The target, a response regulator receiver domain-containing protein from Pleomorphomonadaceae, had this sequence: MTLRNILIVEDDPIFAMDLADMAWEAGCTPIGPAHCLQGALELASRHPIDLAVIDVNLSDGRTGLAVARLVQEQYGVRTIVLSGELPDPSALKAHEHVFVRKPVPPHVIREILAARPVDPDHAAAA

The starting design, an 89-residue minibinder, had this one: MELAEKFRSIEEILEELEELRRYIRSQPANSESFEFLARALDKIMEIIREERKRGGGPGSRRRRGELSPRARELLEKFKRYFDRVLAQQ

The predicted pose of the binder on its target:
């Protein structure tokens, strides 16, 4: 199994630990967790990130969508965006971001983390 | 023995957690993992203190060391996380 670096952006420390446990269970390395926009971007600039799990609501407001957009645009990072309301899909490119409605069933996150990275040529070859 | 498995008073458990908190906060400030550990520990201690406060009413509490199942699980989770952070040092 290939180790992957999973950026966790979540301001609730309890849920952040749950996400980190899920990453470790999947053989991945959790990065962070970060609790705000600035912290998330700093981590993304210092670590190779393969996937990011991002709560829309963070300690500095509803900044998680901006995190998702910026890490994808700047570093090519795929994102899982956790939200109490599903946002307008046009705000982000749908194939690079997966939206999961809270409360999040643990098995959904575990399945996403266990999946092999999708080869961009195979996923985008339509 | 694990914290949640031994029969200890909540006050003794909080004392041990406070000592651990001091250790974590004595680490270099440039460690994001220790910064997160401090935040997580503060939250867990807050939960334990709130549960102790609710359990301290007249006639409802004389039982020692009654960590809730939630608090016990959180401490076990925190310990696993902490051990992994130390292993990466």
């Amino acid at each position: 199994m290939t180790l992957r670096n999973i950026l966790i952006v979540e301001d609730d420390p309890i849920f952040a630990m749950d996400l980190a446990d899920m990453a470790w269970e999947a053989g991945c390395t959790p990065i962070g967790p970060a609790h705000c926009l600035q912290g998330a971007l700093e981590l993304a600039s210092r670590h190779p990130i393969d996937l990011a799990v991002i709560d829309v609501n963070l300690s500095d407001g509803r900044t998680g969508l901006a995190v998702a957009r910026l890490v994808q645009e700047q570093y090519g990072v795929r994102t899982i965006v956790l939200s109490g309301e599903l946002p307008d899909p046009s705000a982000l490119k749908a194939h690079e971001h997966v939206f999961v409605r809270k409360p999040v069933p643990p098995h959904v996150i575990r399945e996403i983390l266990a999946a092999r990275p999708v080869d961009p040529d195979h996923a985008a070859a339509a | 023995m694990e914290l949640a498995e031994k029969f200890r008073s909540i006050e003794e458990i909080l004392e041990e957690l406070e000592e651990l908190r001091r250790y974590i906060r004595s680490q270099p400030a440039n460690s994001e993992s220790f910064e997160f550990l401090a935040r997580a520990l503060d939250k867990i201690m807050e939960i334990i203190r709130e549960e102790r406060k609710r359990g301290g009413g007249p006639g409802s509490r004389r039982r020692r060391g009654e960590l809730s199942p939630r608090a016990r699980e959180l401490l076990e989770k925190f310990k696993r996380y902490f051990d992994r952070v130390l292993a990466q040092q």

The binder's third and fourth helices lay against a largely nonpolar target patch formed by Pro13, Ile14, Ala16, Met17, Ala20, Trp24 and Pro33, bordered by the acidic Asp11, Asp18 and Asp21. All structures and binding outcomes here were computed, not measured.

Each variant was built on and compared with the reference, the best design so far, initially the starting one. Edited residues are always the binder's, and the partners they touch are the target's.

The first variant changed Arg39 to Lys and Ile44 to Lys. Arg39 had hydrogen-bonded to the Asp11 backbone and rested on Pro13 and His35, while Ile44 grazed Ile14 and Met17. The predicted effect was to weaken binding greatly. No reliable pose emerged, so any reason is tentative, but lysine lacks arginine's reach, and a charge at 44 may suit nonpolar surroundings poorly.

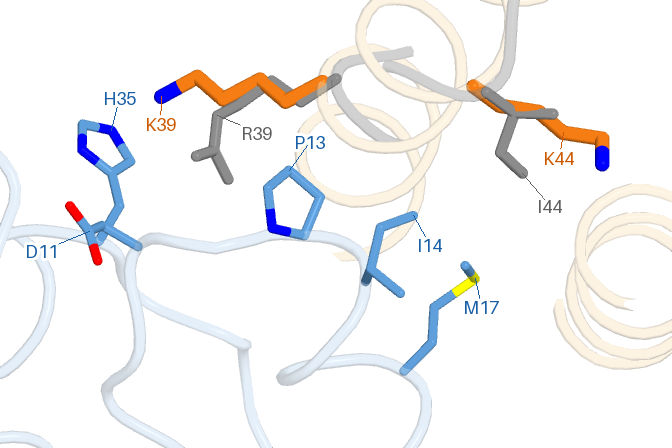
Arg39 to Lys and Ile44 to Lys, overlaid on the reference pose near Asp11, Pro13, Ile14, Met17 and His35, with old side chains gray, new ones orange and target residues blue. Each close-up shows one of several predicted models, with close polar atoms joined by dashes; the text goes by what most predictions agree on, which may be fewer bonds.

Next came Phe36 to Met and Lys77 to Tyr. Phe36 had covered Pro13, Ala16, Met17 and Pro33; Lys77 had touched Met17 and formed a salt bridge with Asp18. Binding was predicted to fall far below the reference. Met36 left Ala16 and Met17 for His35, and Tyr77 lay against Met17 and Asp21. Losing a positive charge beside two aspartates plausibly hurt.

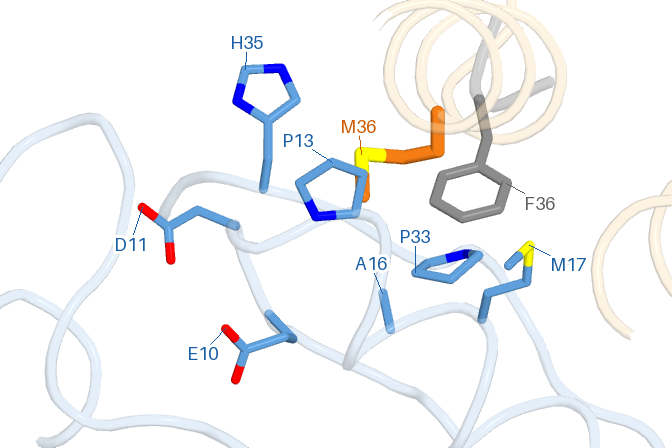
Phe36 to Met near Pro13, Ala16, Met17, Pro33 and His35.

Glu32 to Pro was paired with Phe36 to Tyr. Glu32 had touched Leu43 and made a salt bridge with Arg46. Modelled binding after these edits was worse than the reference's. Pro32 held no lasting contact, and Tyr36 lost Met17. Proline, lacking a backbone amide hydrogen, may also have disturbed the helix.

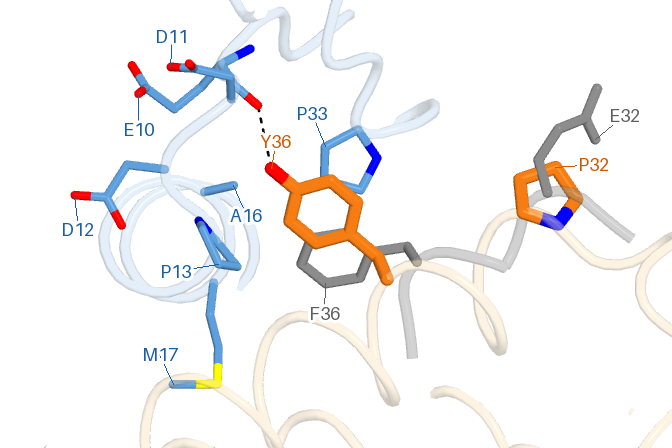
Phe36 to Tyr and Glu32 to Pro, with Pro13, Ala16, Met17 and Pro33.

Leu74 to Trp and Tyr81 to Lys replaced a contact with Ile14 and a ring spanning Met17, Ala20 and Trp24. This variant showed poorer predicted binding. The binder shifted, Trp74 added Pro13, and Lys81 paired with Asp18 and Asp21 but left Ala20 and Trp24. New salt bridges apparently could not make up for the disrupted packing.

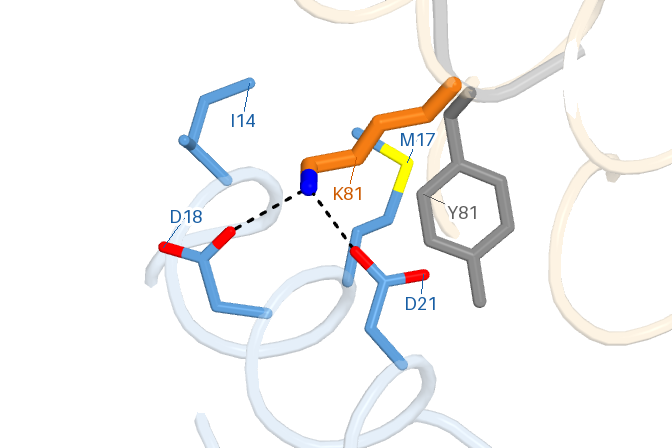
Tyr81 to Lys near Ile14, Met17, Asp18 and Asp21, with the reference overlaid on the variant's pose.

Ala40 to Gly and Lys43 to Tyr altered residues resting on Met17 and Ile14, respectively. They rendered the binder far less potent in the prediction. The pose was too uncertain to read, though glycine removes a nonpolar contact and tends to loosen helices.

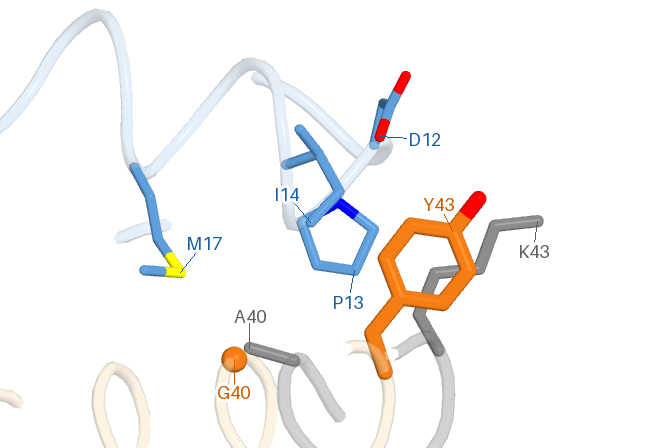
Lys43 to Tyr and Ala40 to Gly near Pro13, Ile14 and Met17.

Ser26 to Val, at a position without stable target contact, accompanied Arg39 to Lys, at the Asp11 hydrogen bond. Their computed effect was to weaken binding. Val26 stayed off the target, while Lys39 kept Pro13 and hydrogen-bonded to His35 but lost Asp11. This suggests that charge alone did not replace arginine's guanidinium group, although an indirect effect of Val26 remained possible.

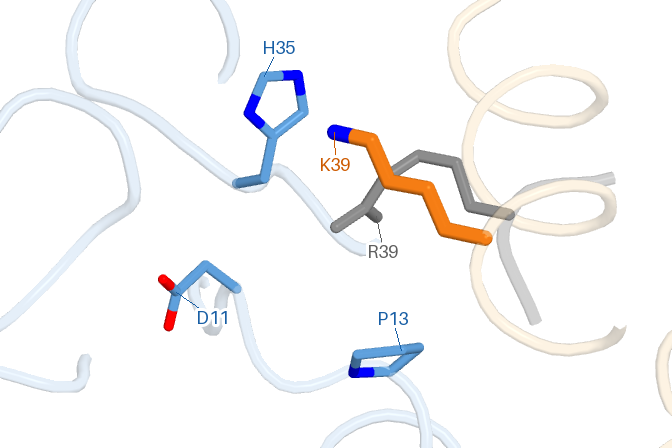
Arg39 to Lys beside Asp11, Pro13 and His35.

Phe36 to Tyr and Leu74 to Phe enlarged the residues over the Pro13 patch and Ile14. The prediction was for much weaker binding than the reference's. Yet both kept their partners, and Tyr36 added hydrogen bonds to the backbone of Pro13 and Met17. The contacts did not explain the loss.

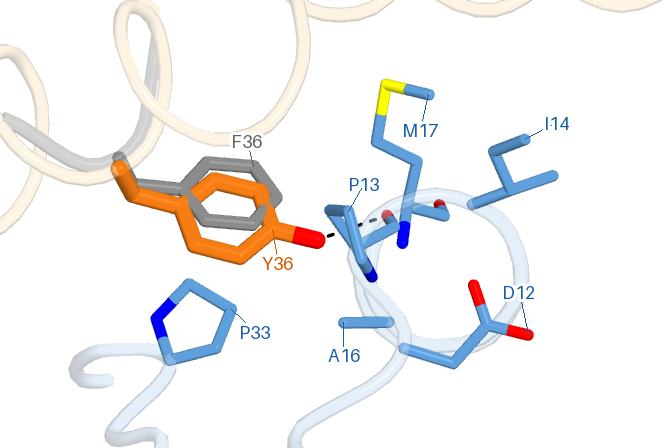
Phe36 to Tyr among Pro13, Ala16, Met17 and Pro33.

Glu32 to Tyr and Phe36 to Trp put large rings where the old residues had met Leu43, Arg46 and the Pro13 patch. Predicted binding afterwards was worse than that of the reference. Tyr32 kept Leu43 without the salt bridge, and Trp36 reached nothing new, so the extra bulk seemed to buy nothing.

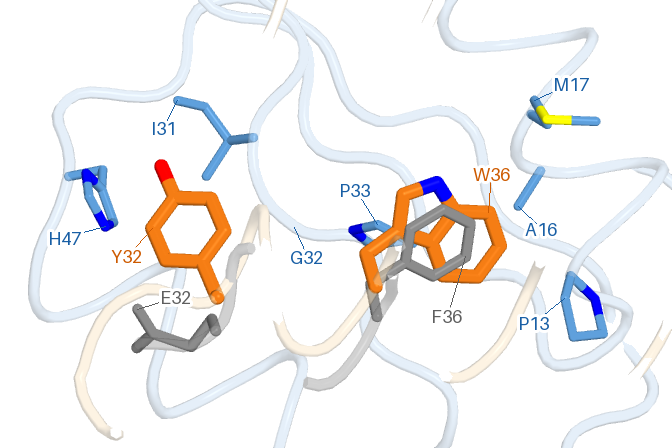
Phe36 to Trp and Glu32 to Tyr near Pro13, Ala16, Met17, Gly32 and Pro33.

Ile44 to Ser and Phe78 to Met changed a residue skimming Ile14 and Met17 and another lying on Met17. The variant showed far poorer modelled binding. Met78 retained Met17, whereas Ser44 lost touch. So small a contact change hints that the original side chains also supported the binder's own fold.

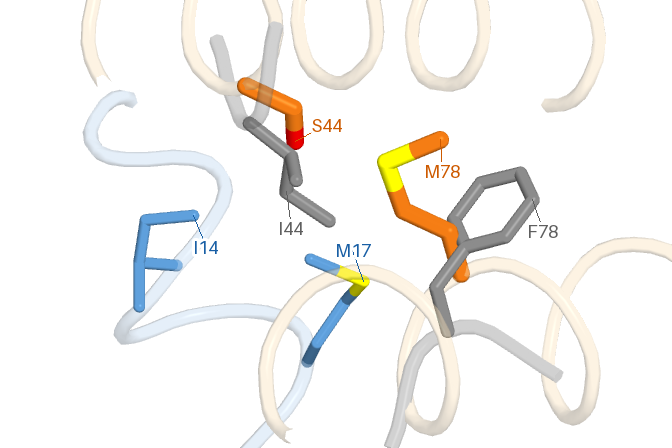
Phe78 to Met and Ile44 to Ser beside Ile14 and Met17.

Phe36 to Trp, over the Pro13 patch, was then combined with Arg84 to Trp, where arginine had leaned on Trp24. These edits made the binder a weaker predicted partner. Trp84 kept Trp24, but Trp36 lost Met17 and the binder's Glu32 left Leu43, perhaps because the larger ring sat awkwardly.

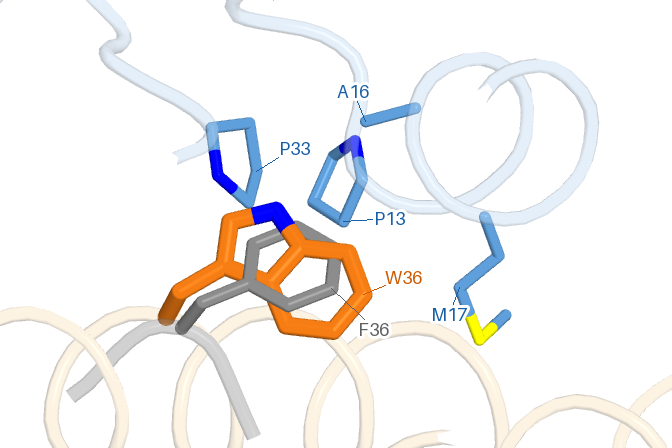
Phe36 to Trp near Pro13, Ala16, Met17 and Pro33.

Glu32 to Ala and Ala40 to Tyr changed the partner of Leu43 and Arg46 and a small residue on Met17. Their predicted effect was to strengthen binding, and both were carried into a new reference. Ala32 kept Leu43, while Tyr40 spread across Pro13, Ile14 and Met17, and the binder's Phe78 left Met17. Wider nonpolar coverage from position 40 may have helped, and the Arg46 salt bridge appeared dispensable.

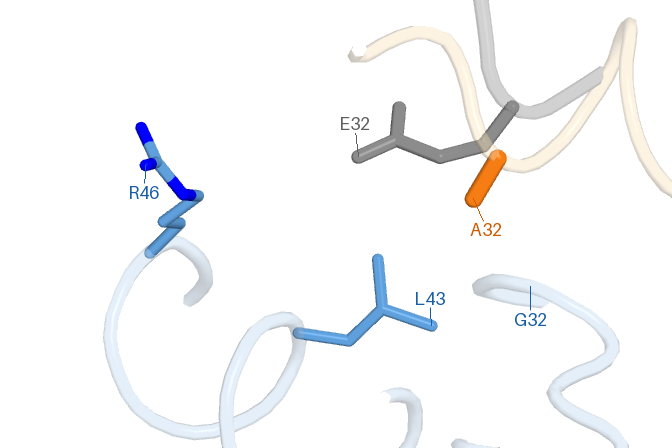
Glu32 to Ala near the target's Gly32, Leu43 and Arg46.

Phe36 to Trp, on the Pro13 patch, was next paired with Tyr81 to Val. In this reference, Tyr81 touched Met17, Ala20 and Trp24 and hydrogen-bonded to the target's Gly32 backbone. Binding was computed to drop sharply. Trp36 lost Pro13, and Val81, probably too short for this stretch, gave up Ala20 and the hydrogen bond.

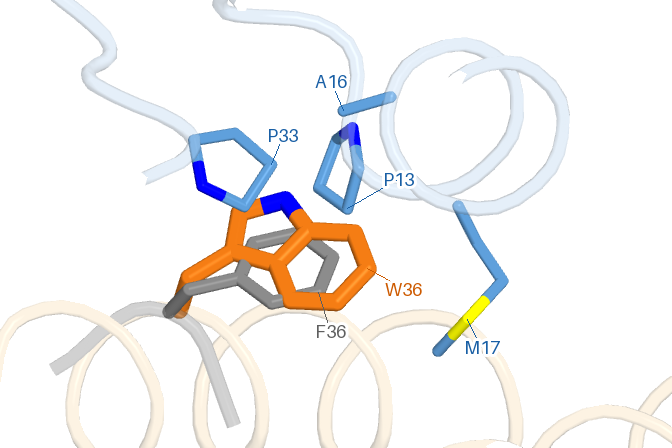
Phe36 to Trp with Pro13, Ala16, Met17 and Pro33.

Phe36 to Leu and Leu74 to Phe swapped the side chains facing the Pro13 patch and Ile14. Expected binding was then far worse than the reference's. Both positions kept their partners; elsewhere, the binder's Tyr81 lost its hydrogen bond and its Arg84 paired with Asp21. No clear cause stood out, though Phe74 had now appeared in two large losses.

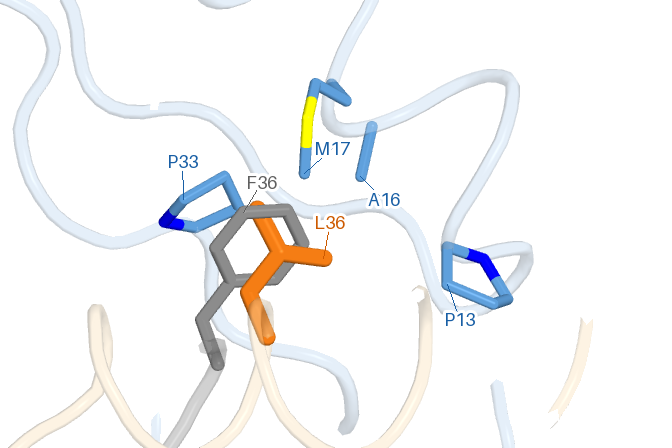
Phe36 to Leu among Pro13, Ala16, Met17 and Pro33.

Arg39 to Gly and Leu74 to Ile altered the residue contacting Asp11, Pro13 and His35 and the one on Ile14. This variant showed much poorer predicted binding. Gly39 had no stable partner, Ile74 touched Pro13 and Ile14, and the binder slid, taking its Phe36 off Pro13 toward Ala20 and Pro30. Arginine had probably helped fix the pose.

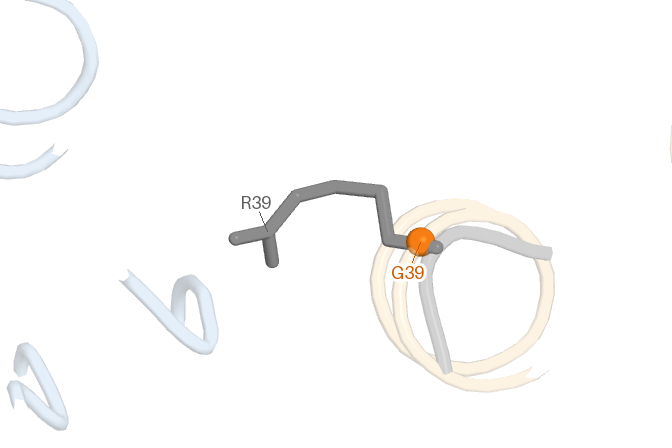
Arg39 to Gly, with the reference overlaid on the variant's pose and no target residue near enough to draw.

Arg39 to Glu and Lys77 to Leu removed the positive groups that had met Asp11 and Asp18. They rendered the binder far less potent in the model. The pose moved again: Glu39 only brushed the target's Gly32 and Pro33, and Leu77 lay on Ile14 and Met17 with no salt bridge. The acidic border likely disfavored this more negative surface.

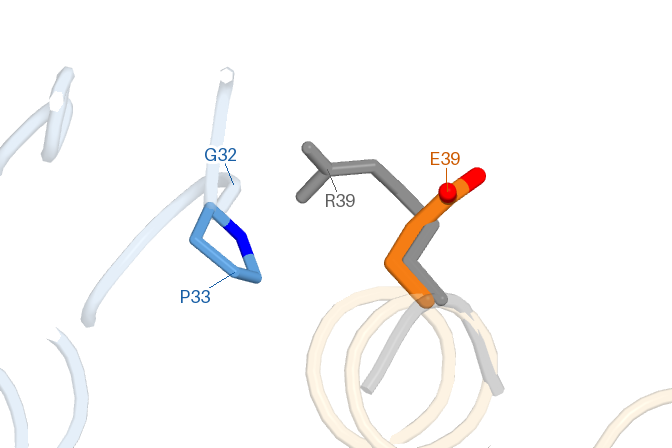
Arg39 to Glu near the target's Gly32 and Pro33, with the reference overlaid on the variant's pose.

Lys77 to Arg and Arg84 to Ile changed the partners of Met17 and Asp18, and of Trp24. Their predicted effect was to weaken binding. Arg77 added a salt bridge with Asp21 and Ile84 still touched Trp24, but the binder's Tyr81 lost Trp24. Poorer packing there may have outweighed the added charge pair.

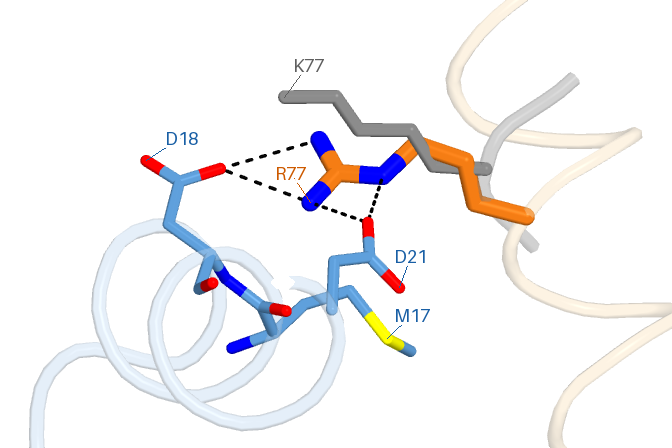
Lys77 to Arg beside Met17, Asp18 and Asp21.

Phe36 to Asn and Tyr40 to Val shrank two rings that together had covered Pro13, Ile14, Ala16, Met17 and Pro33. Binding was predicted to improve on the reference, and both edits were kept. Asn36 hydrogen-bonded to the Pro13 backbone and touched Pro13 and Pro33, while Val40 held Pro13 and Met17. The binder's Ser33 gained backbone and side-chain hydrogen bonds to the target's Gly32 backbone, although its Ala32 left Leu43 and its Arg80 left Asp21. Smaller side chains may have let the helix settle closer, but neither edit was tested alone.

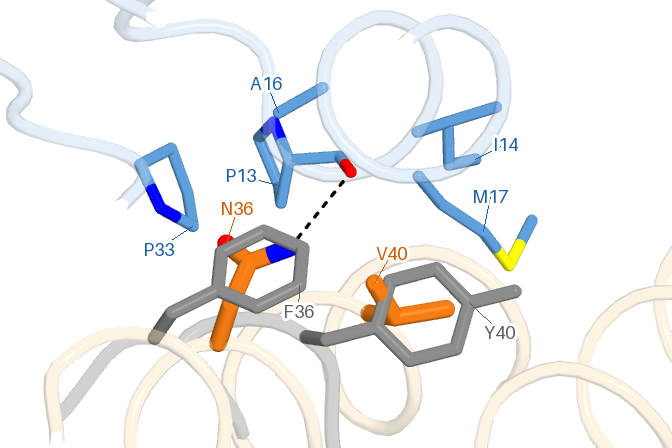
Phe36 to Asn and Tyr40 to Val near Pro13, Ile14, Ala16, Met17 and Pro33.

That variant was the best overall, with a confidently modelled interface and far better predicted binding than the start. It carried Glu32 to Ala, Phe36 to Asn and Ala40 to Val: MELAEKFRSIEEILEELEELRRYIRSQPANSASFENLARVLDKIMEIIREERKRGGGPGSRRRRGELSPRARELLEKFKRYFDRVLAQQ

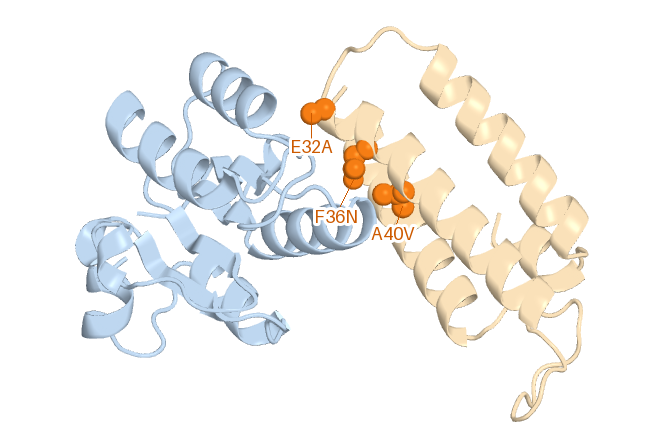
The final complex, with the target pale blue, the binder pale orange and side chains that differ from the start as orange spheres.

On the binder's third helix, the predictions favored a small residue at 32, Ser33 bonding to the target's Gly32, a compact hydrogen-bond donor at 36 and a nonpolar contact at 40 over Pro13 and Met17. Arg39, reaching the Asp11 backbone, was the best-supported anchor, since every variant replacing it fared worse. The target's Ile14 was covered by the binder's Lys43 and Leu74.

On the fourth helix, they favored Lys77 beside Asp18 and the Tyr81 ring across Met17, Ala20 and Trp24, with the binder's Arg84 and Gln88 also on Trp24. They went against variants with larger rings at 36 or 74, glycine at 39 or 40, polar residues at 44, or less positive charge facing the aspartates. Because edits came in pairs, these preferences remain inferences, but extra salt bridges or bulk did not by themselves assure better predicted binding.